# Refining a minibinder against a lipocalin-like protein

The target was the lipocalin-like domain-containing protein from Flavobacteriaceae.

Target sequence: MKNIKYLLLILTSLFILNSCSNDSDEQNCPENEIATMKINGEEKQFVVSGWGINLDNDGTGHTLDIQLTVGVFSPQQDSYSVTLKMPYKKVGDNIMEEINYLRVEGTTSTEGDFLQSELQSKVTVNKNNCISATFSGTAILEGNEVTISDGNLQHIYAEPF

Starting binder sequence: SKEEVLEEFEELLEETAENYPNEEAMEIIEELAKEFMAKNPPDVAKEVFKIFVEFMEKLDESQ

This is the structural model for those sequences.
Amino acid sequence: MKNIKYLLLILTSLFILNSCSNDSDEQNCPENEIATMKINGEEKQFVVSGWGINLDNDGTGHTLDIQLTVGVFSPQQDSYSVTLKMPYKKVGDNIMEEINYLRVEGTTSTEGDFLQSELQSKVTVNKNNCISATFSGTAILEGNEVTISDGNLQHIYAEPF
Amino acid sequence: SKEEVLEEFEELLEETAENYPNEEAMEIIEELAKEFMAKNPPDVAKEVFKIFVEFMEKLDESQ
């Protein structure tokens, strides 16, 4: 009787561990690529134009930077570069550290950073080959309020790193 | 170095604009910009993007 109870507990534990490994704790790469956000309420479609990791300033880890761009192909008024900065291979809530923002409008530009205290984010997948994250924030950049909302990134890197 | 990459990019843009009609130059420059942004760190890639957008504006005006 006692030995049978231990066997059942062991089998249950193995089943639970296998289920958890297969279902709830794995980071799965997205099936679809998405790079969208609203800038001051206007929905925009982005492309991932660059990505990389940099050693942190204190040398203890790496920061992942992902550059999103729109307006690369025409002189439309909505040329933007939005670079997301977060810890590499980490997932969680509000871990996006910074967004570097650049808007080019004819002969003028607006540039600045959304600091972590100005951001909300959720990183759900952060692997050497793919990323899934949502983000939003509001900052005053060069005297103007800029709001990013409904930020959504799902991307598979062309080459794992 | 960051400065060397940006200078190389600018030289390639100008060379392309001299050697091709504007319509074809814009297509080539677009591909150069994508390549330079993808191969370089994001802080460099942002500057590549800025140079590219400004240069494309000039080419569009010269048509």
């Amino acid at each position: 009787m006692k030995n049978i109870k231990y066997l059942l507990l062991i089998l249950t534990s193995l089943f639970i561990l296998n289920s958890c490994s297969n279902d709830s704790d794995e980071q799965n790469c997205p099936e679809n690529e998405i790079a969208t956000m609203k800038i001051n309420g206007e929905e925009k479609q982005f492309v991932v134009s660059g990505w990389g990791i940099n050693l942190d300033n204190d040398g203890t880890g790496h920061t992942l930077d992902i550059q999103l761009t729109v307006g690369v192909f025409s002189p439309q008024q909505d040329s933007y570069s939005v670079t997301l900065k977060m810890p590499y291979k980490k997932v969680g809530d509000n871990i996006m550290e910074e967004i570097n923002y650049l808007r080019v409008e004819g002969t003028t530009s607006t540039e600045g950073d959304f600091l972590q205290s100005e951001l909300q984010s959720k990183v759900t997948v952060n692997k050497n080959n793919c990323i899934s994250a949502t983000f939003s924030g509001t900052a005053i950049l060069e005297g103007n309020e800029v709001t990013i909302s409904d930020g959504n990134l799902q991307h598979i890197y062309a080459e794992p790193f | 170095s960051k400065e060397e990459v940006l200078e190389e990019f600018e030289e390639l843009l100008e060379e392309t604009a001299e050697n091709y009609p504007n319509e074809e130059a814009m297509e080539i420059i677009e591909e150069l910009a994508k390549e330079f942004m993808a191969k370089n760190p994001p802080d460099v890639a942002k500057e590549v993007f800025k140079i590219f957008v400004e240069f494309m504006e000039k080419l569009d005006e010269s048509q």

All structures and binding outcomes here were computed predictions, not measurements.

1. A45G was predicted to boost binding greatly. In the binder's third helix, A45 hydrogen-bonded through its backbone to target Q67, and glycine kept that bond. Binder M26, P42 and K46 gained packing against target F73, Q67 and E111, respectively, so removing the methyl group probably let the helix settle closer. This mutant became the parent sequence, the base for further replacements.

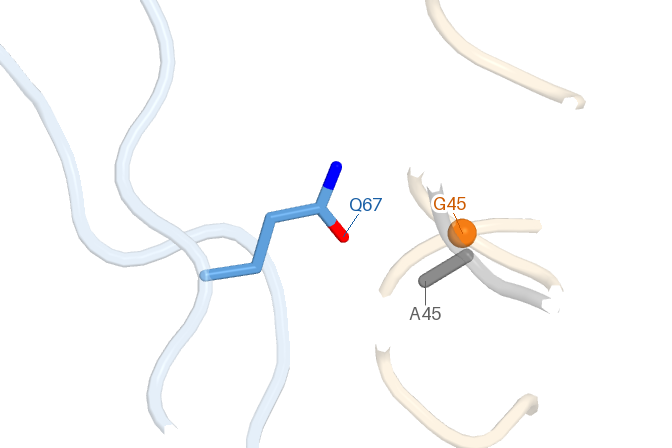
A45G beside target Q67, with the old side chain in gray, the new residue in orange and the target in blue. The close-ups each come from a single predicted structure, whose polar contacts are dashed; the text follows the consensus of the predictions, so the two can differ.

2. N22Y with E54I scored above the parent sequence. Position 22, in the binder's second helix, made no lasting target contact either way. Binder E54 had only grazed target V104, G106 and T107, whereas isoleucine packed against T107, and binder E30 gained contact with target F73. Nonpolar packing at the T107 loop is a plausible explanation, though neither replacement was tested alone. Both were carried forward.

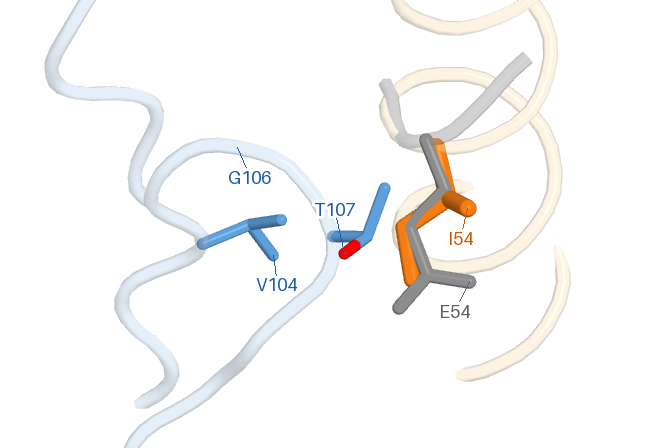
E54I near target V104, G106 and T107.

3. M37T with K46T was predicted to diminish binding sharply. Binder M37, in the second helix, had rested on target S49, while K46, in the third, packed against target L102 and E111 and formed a salt bridge with the latter. The mutant could not be placed reliably on the target. Threonine may have been too short at either site, and the pair was dropped.

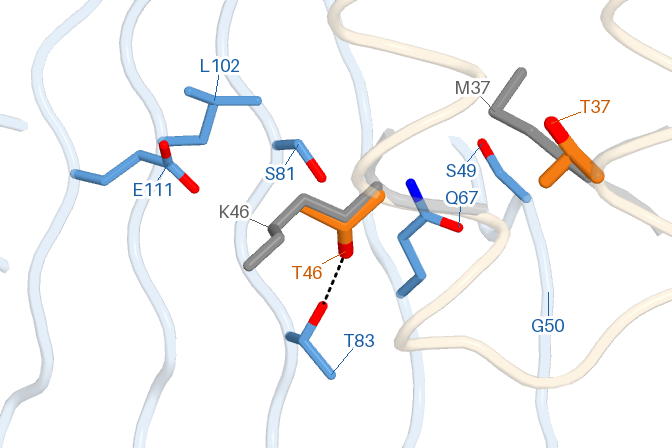
M37T and K46T with target residues including S49, L102 and E111.

4. K46N scored below the parent sequence and was not kept. Asparagine still touched target L102 and hydrogen-bonded to S81, N100 and E111, but the salt bridge was gone. Binder F52 also moved from target V72 to F73. Neutral hydrogen bonds apparently did not make up for a long, positive side chain lying against the target's glutamate.

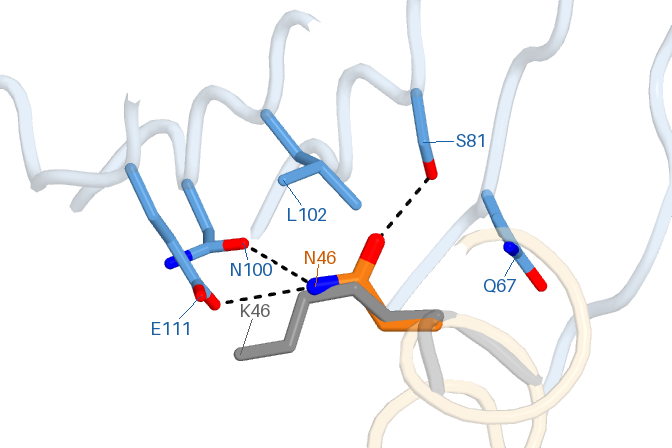
K46N among target Q67, S81, N100, L102 and E111.

5. The mutant carrying M37N and G45L fell far below the parent sequence, which stayed in place. Binder M37 had packed on target S49 and G45 had bonded to target Q67, but no trustworthy arrangement emerged for their replacements. Leucine may have crowded a spot where even alanine did worse than glycine, although losing methionine could also have mattered.

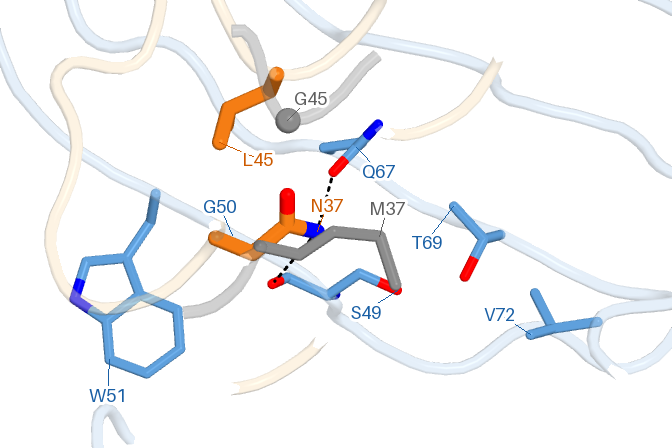
M37N and G45L near target S49, W51, Q67 and T69.

6. Together, K34Y and M37Y were predicted to diminish binding greatly and were discarded. In the binder's second helix, K34 had touched target V72 and M37 target S49. Both tyrosines now packed on S49, while binder A38 lost its backbone-to-backbone hydrogen bond with that residue and binder E30 left target F73. The bulky rings may have propped the helix away from the target strand.

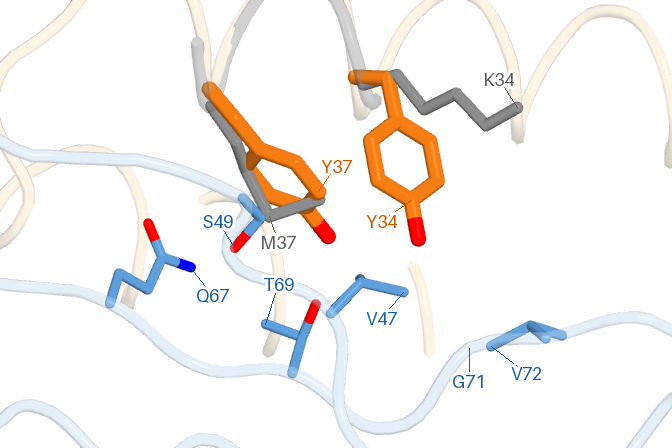
K34Y and M37Y beside target S49, T69 and V72.

7. E30I with V53A scored about level with the parent sequence, and neither was retained. In the second helix, isoleucine kept E30's contact with target F73 but not V72. In the third, alanine kept V53's contact with target V104 but not S79. The lost contacts seemed to contribute little.

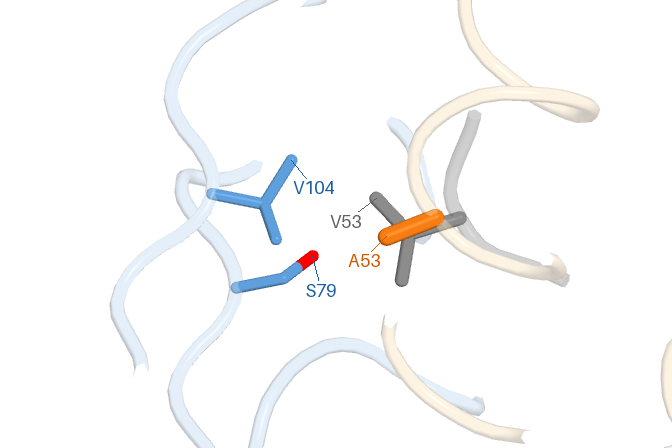
V53A facing target S79 and V104.

8. E30K with V53E left predicted binding essentially unchanged. Binder K30 touched target F73 but lost V72, while E53 preserved valine's packing on target S79 and V104 and added a hydrogen bond to S79. The cost of partly burying a charge may have offset that bond. The parent sequence stood.

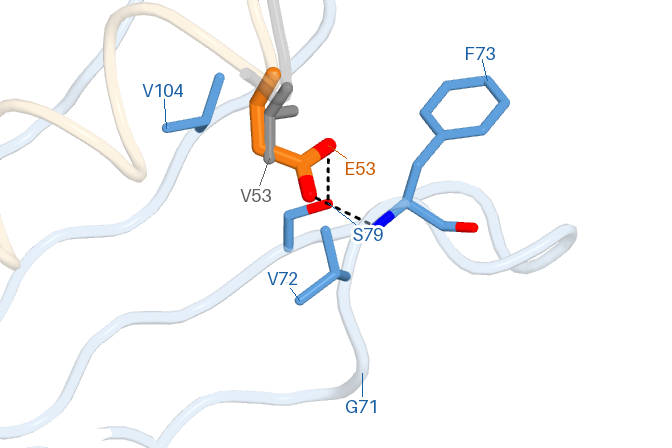
V53E with target F73, S79 and V104 nearby.

9. F49I with F52V, both in the third helix, was predicted to diminish binding. Binder F49 had spread across target T69, S79, Y80 and S81, whereas isoleucine reached only T69 and V72. Binder position 52 switched from target V72 to F73. Binder A33 also gained F73, but V53 and I54 lost target S79 and T107, respectively. Smaller, branched side chains probably covered the strands less well than the rings, and the pair was set aside.

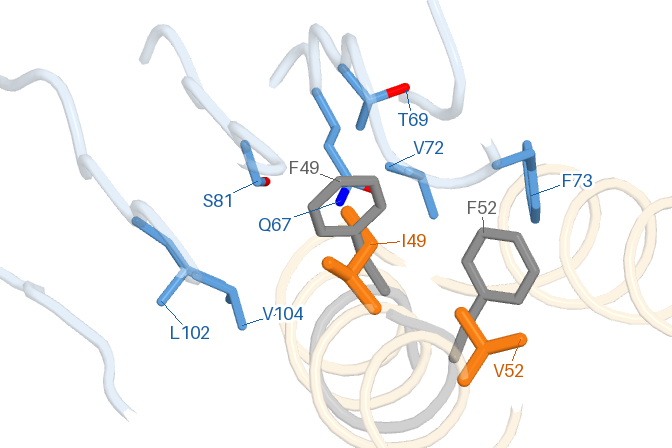
F49I and F52V near target T69, V72, F73 and S81.

10. K46R with K50W scored far below the parent sequence and was rejected. Arginine kept the salt bridge to target E111 but lost lysine's packing on L102 and E111. One helical turn along, tryptophan traded binder K50's hydrogen bond to target S109 for packing on L102, S109 and E111. The large ring may have displaced its neighbor, and it removed a positive charge near E111, but the two replacements' effects could not be separated.

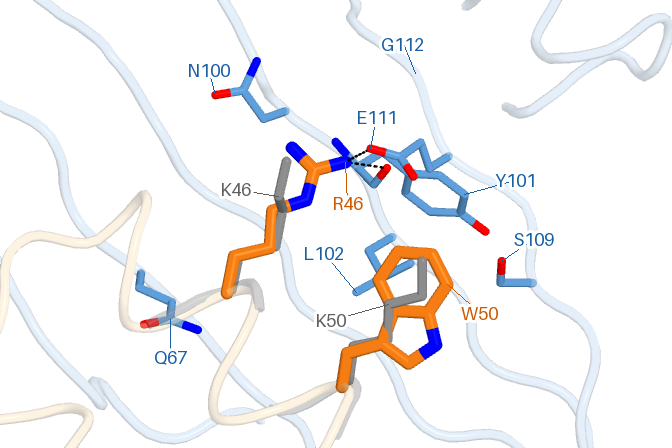
K46R and K50W beside target L102, S109 and E111.

11. D43K made no appreciable difference to predicted binding and was not adopted. Neither side chain at this third-helix position held a contact with the target, which probably explains why reversing the charge was tolerated. Binder K46 lost its packing on target L102 without evident cost.

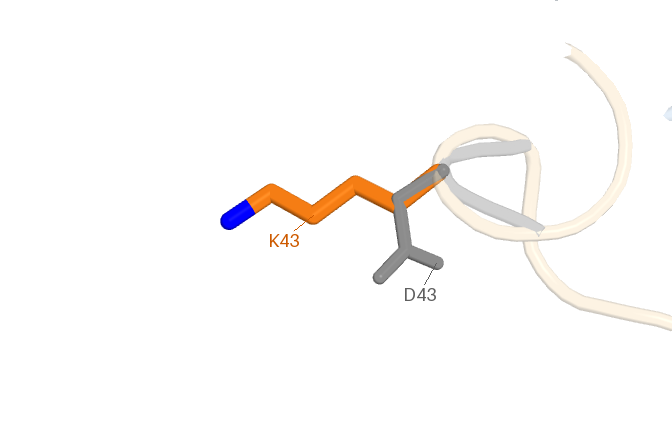
D43K, with no target residue close enough to be drawn.

12. K50H scored on a par with the parent sequence, so lysine stayed. Histidine exchanged the hydrogen bond to target S109 for packing against L102. Either the two interactions were of similar value or neither mattered much.

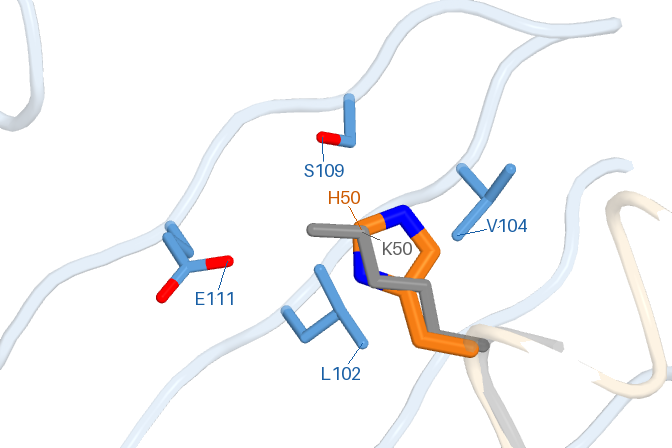
K50H near target L102, V104, S109 and E111.

13. Combining M37S and P42A was predicted to diminish binding severely. Binder P42, early in the third helix, had nestled against target W51, D65 and Q67, while M37 lay on target S49. The mutant had no dependable bound structure from which to read new contacts. Lost packing or the loss of proline's rigidity could have been responsible, and neither replacement was kept.

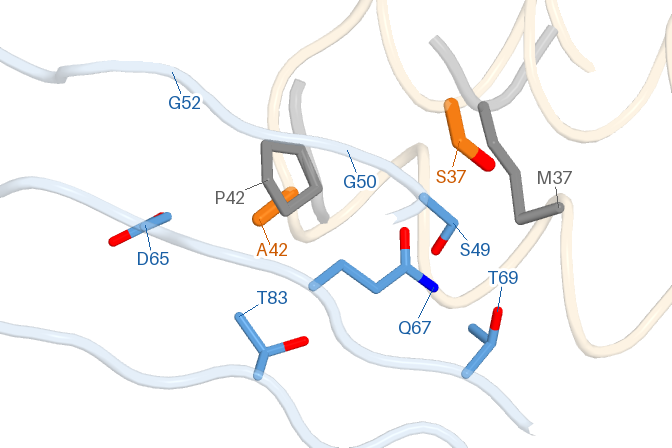
M37S and P42A with target S49, D65 and Q67.

14. K58E scored much like the parent sequence and was not carried forward. Lysine, late in the binder's third helix, had packed on target T107, which glutamate merely brushed. This peripheral contact appeared dispensable.

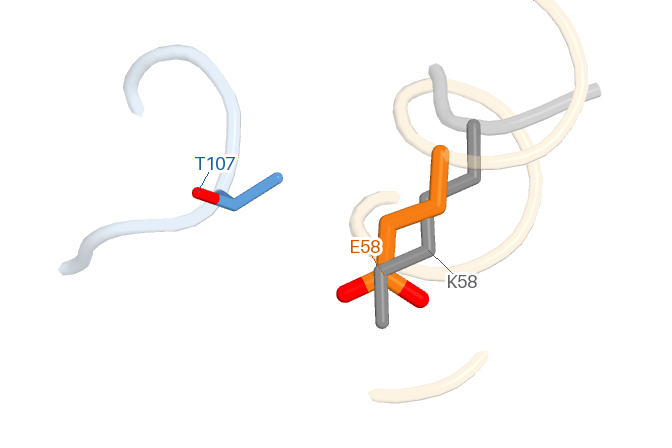
K58E beside target T107.

15. The M37Y and P42W mutant landed far below the parent sequence and was dropped. Its position on the target was too uncertain to show what replaced the contacts of binder M37 with target S49, or of P42 with target W51, D65 and Q67. Enlarging this pair fared poorly, as shrinking it had, suggesting a need for a particular shape at one or both sites.

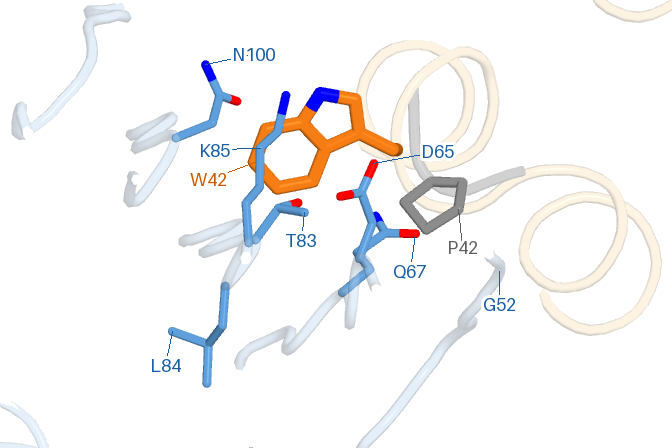
P42W laid onto the parent sequence's pose, near target G52, D65, Q67 and T83.

16. G45Y with V53Q was predicted to diminish binding greatly, leaving the parent sequence unchanged. Tyrosine kept the backbone bond to target Q67, packed on G50, W51 and Q67, and hydrogen-bonded to the W51 backbone. Glutamine kept valine's packing and added bonds to target S79 and the G71 backbone. However, binder M37 and A38 both lost target S49, and P42 slid from target W51 toward G52 and N54. The tyrosine probably wedged the binder out of position despite the added contacts.

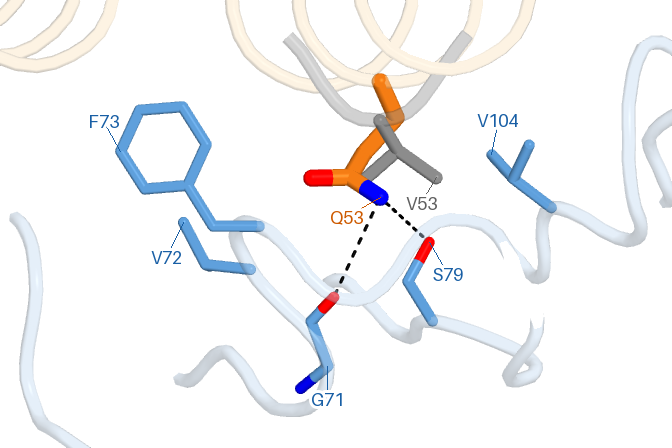
V53Q among target G71, S79 and V104.

17. P42H with I54V scored far below the parent sequence and was discarded. Histidine retained target D65 and both packed on and hydrogen-bonded to T83, but gave up proline's contacts with W51 and Q67. Valine no longer held target T107, and binder F52 lost target V72. Losses at both ends of this stretch of helix may have added up.

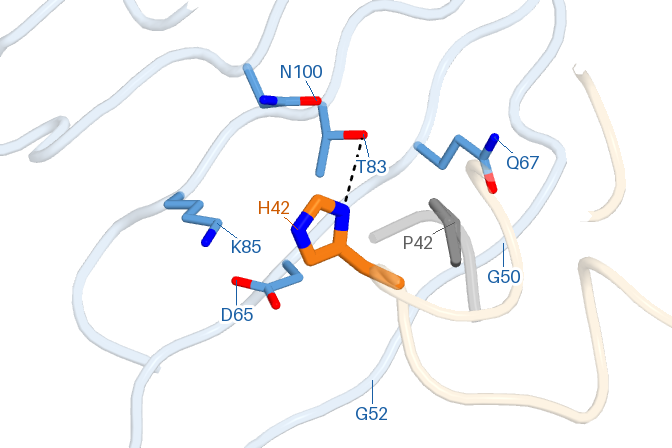
P42H near target D65, Q67 and T83.

18. F49Y with M56A was predicted to boost binding, and both were kept. Tyrosine preserved the ring's packing on target T69, S79, Y80 and S81 and added a hydrogen bond to the Y80 backbone. Binder M56 had only skimmed target F73, whereas A56 packed against it, as did binder F52 and V53. Binder D60 gained target P75, while E30 and F52 lost target F73 and V72, respectively. The new hydroxyl, a closer fit around F73, or both could explain the gain.

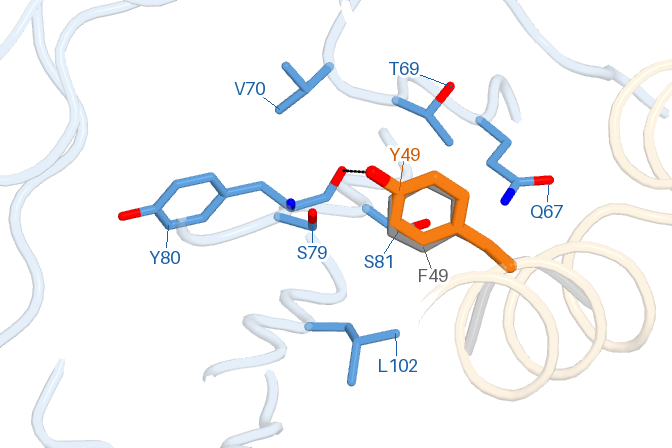
F49Y against target T69, S79, Y80 and S81.

The best design overall carried N22Y, G45 in place of alanine, F49Y, E54I and M56A. It scored far above the starting binder, and its interface was predicted with confidence.

Final sequence: SKEEVLEEFEELLEETAENYPYEEAMEIIEELAKEFMAKNPPDVGKEVYKIFVIFAEKLDESQ

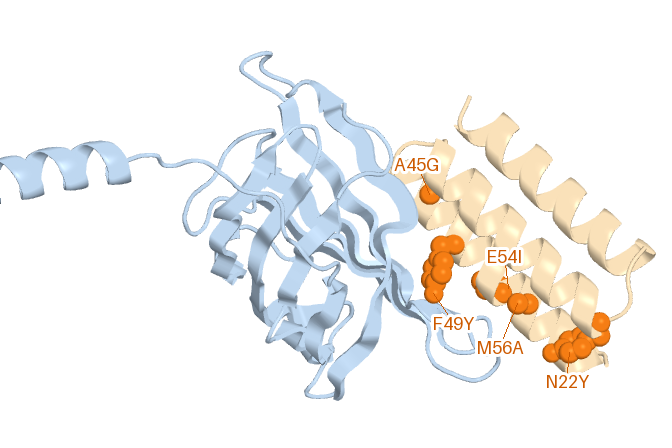
The final complex, with the target in pale blue, the binder in pale orange and side chains that differ from the start as orange spheres.

The predictions favored a binder whose third helix lay close against the target's strands. The clearest preferences, each tested alone, were glycine at binder position 45, beside target Q67, and lysine at 46, paired with target E111. Paired replacements supported an aromatic ring at binder position 49, ideally a tyrosine reaching the target Y80 backbone, along with isoleucine at 54 against target T107 and a small side chain at 56 against target F73. They also favored keeping binder M37 on target S49, the neighboring backbone bond from binder A38, and binder P42 against target W51, D65 and Q67.

Binder positions 30, 43, 53 and 58 appeared more tolerant, and 50 accepted histidine. The predictions disfavored mutants that put bulk at binder position 45, replaced M37 or P42, removed the charge at 46, shrank both rings at 49 and 52, or paired arginine at 46 with tryptophan at 50. Extra contacts were of little predicted value when they came at the expense of this close fit.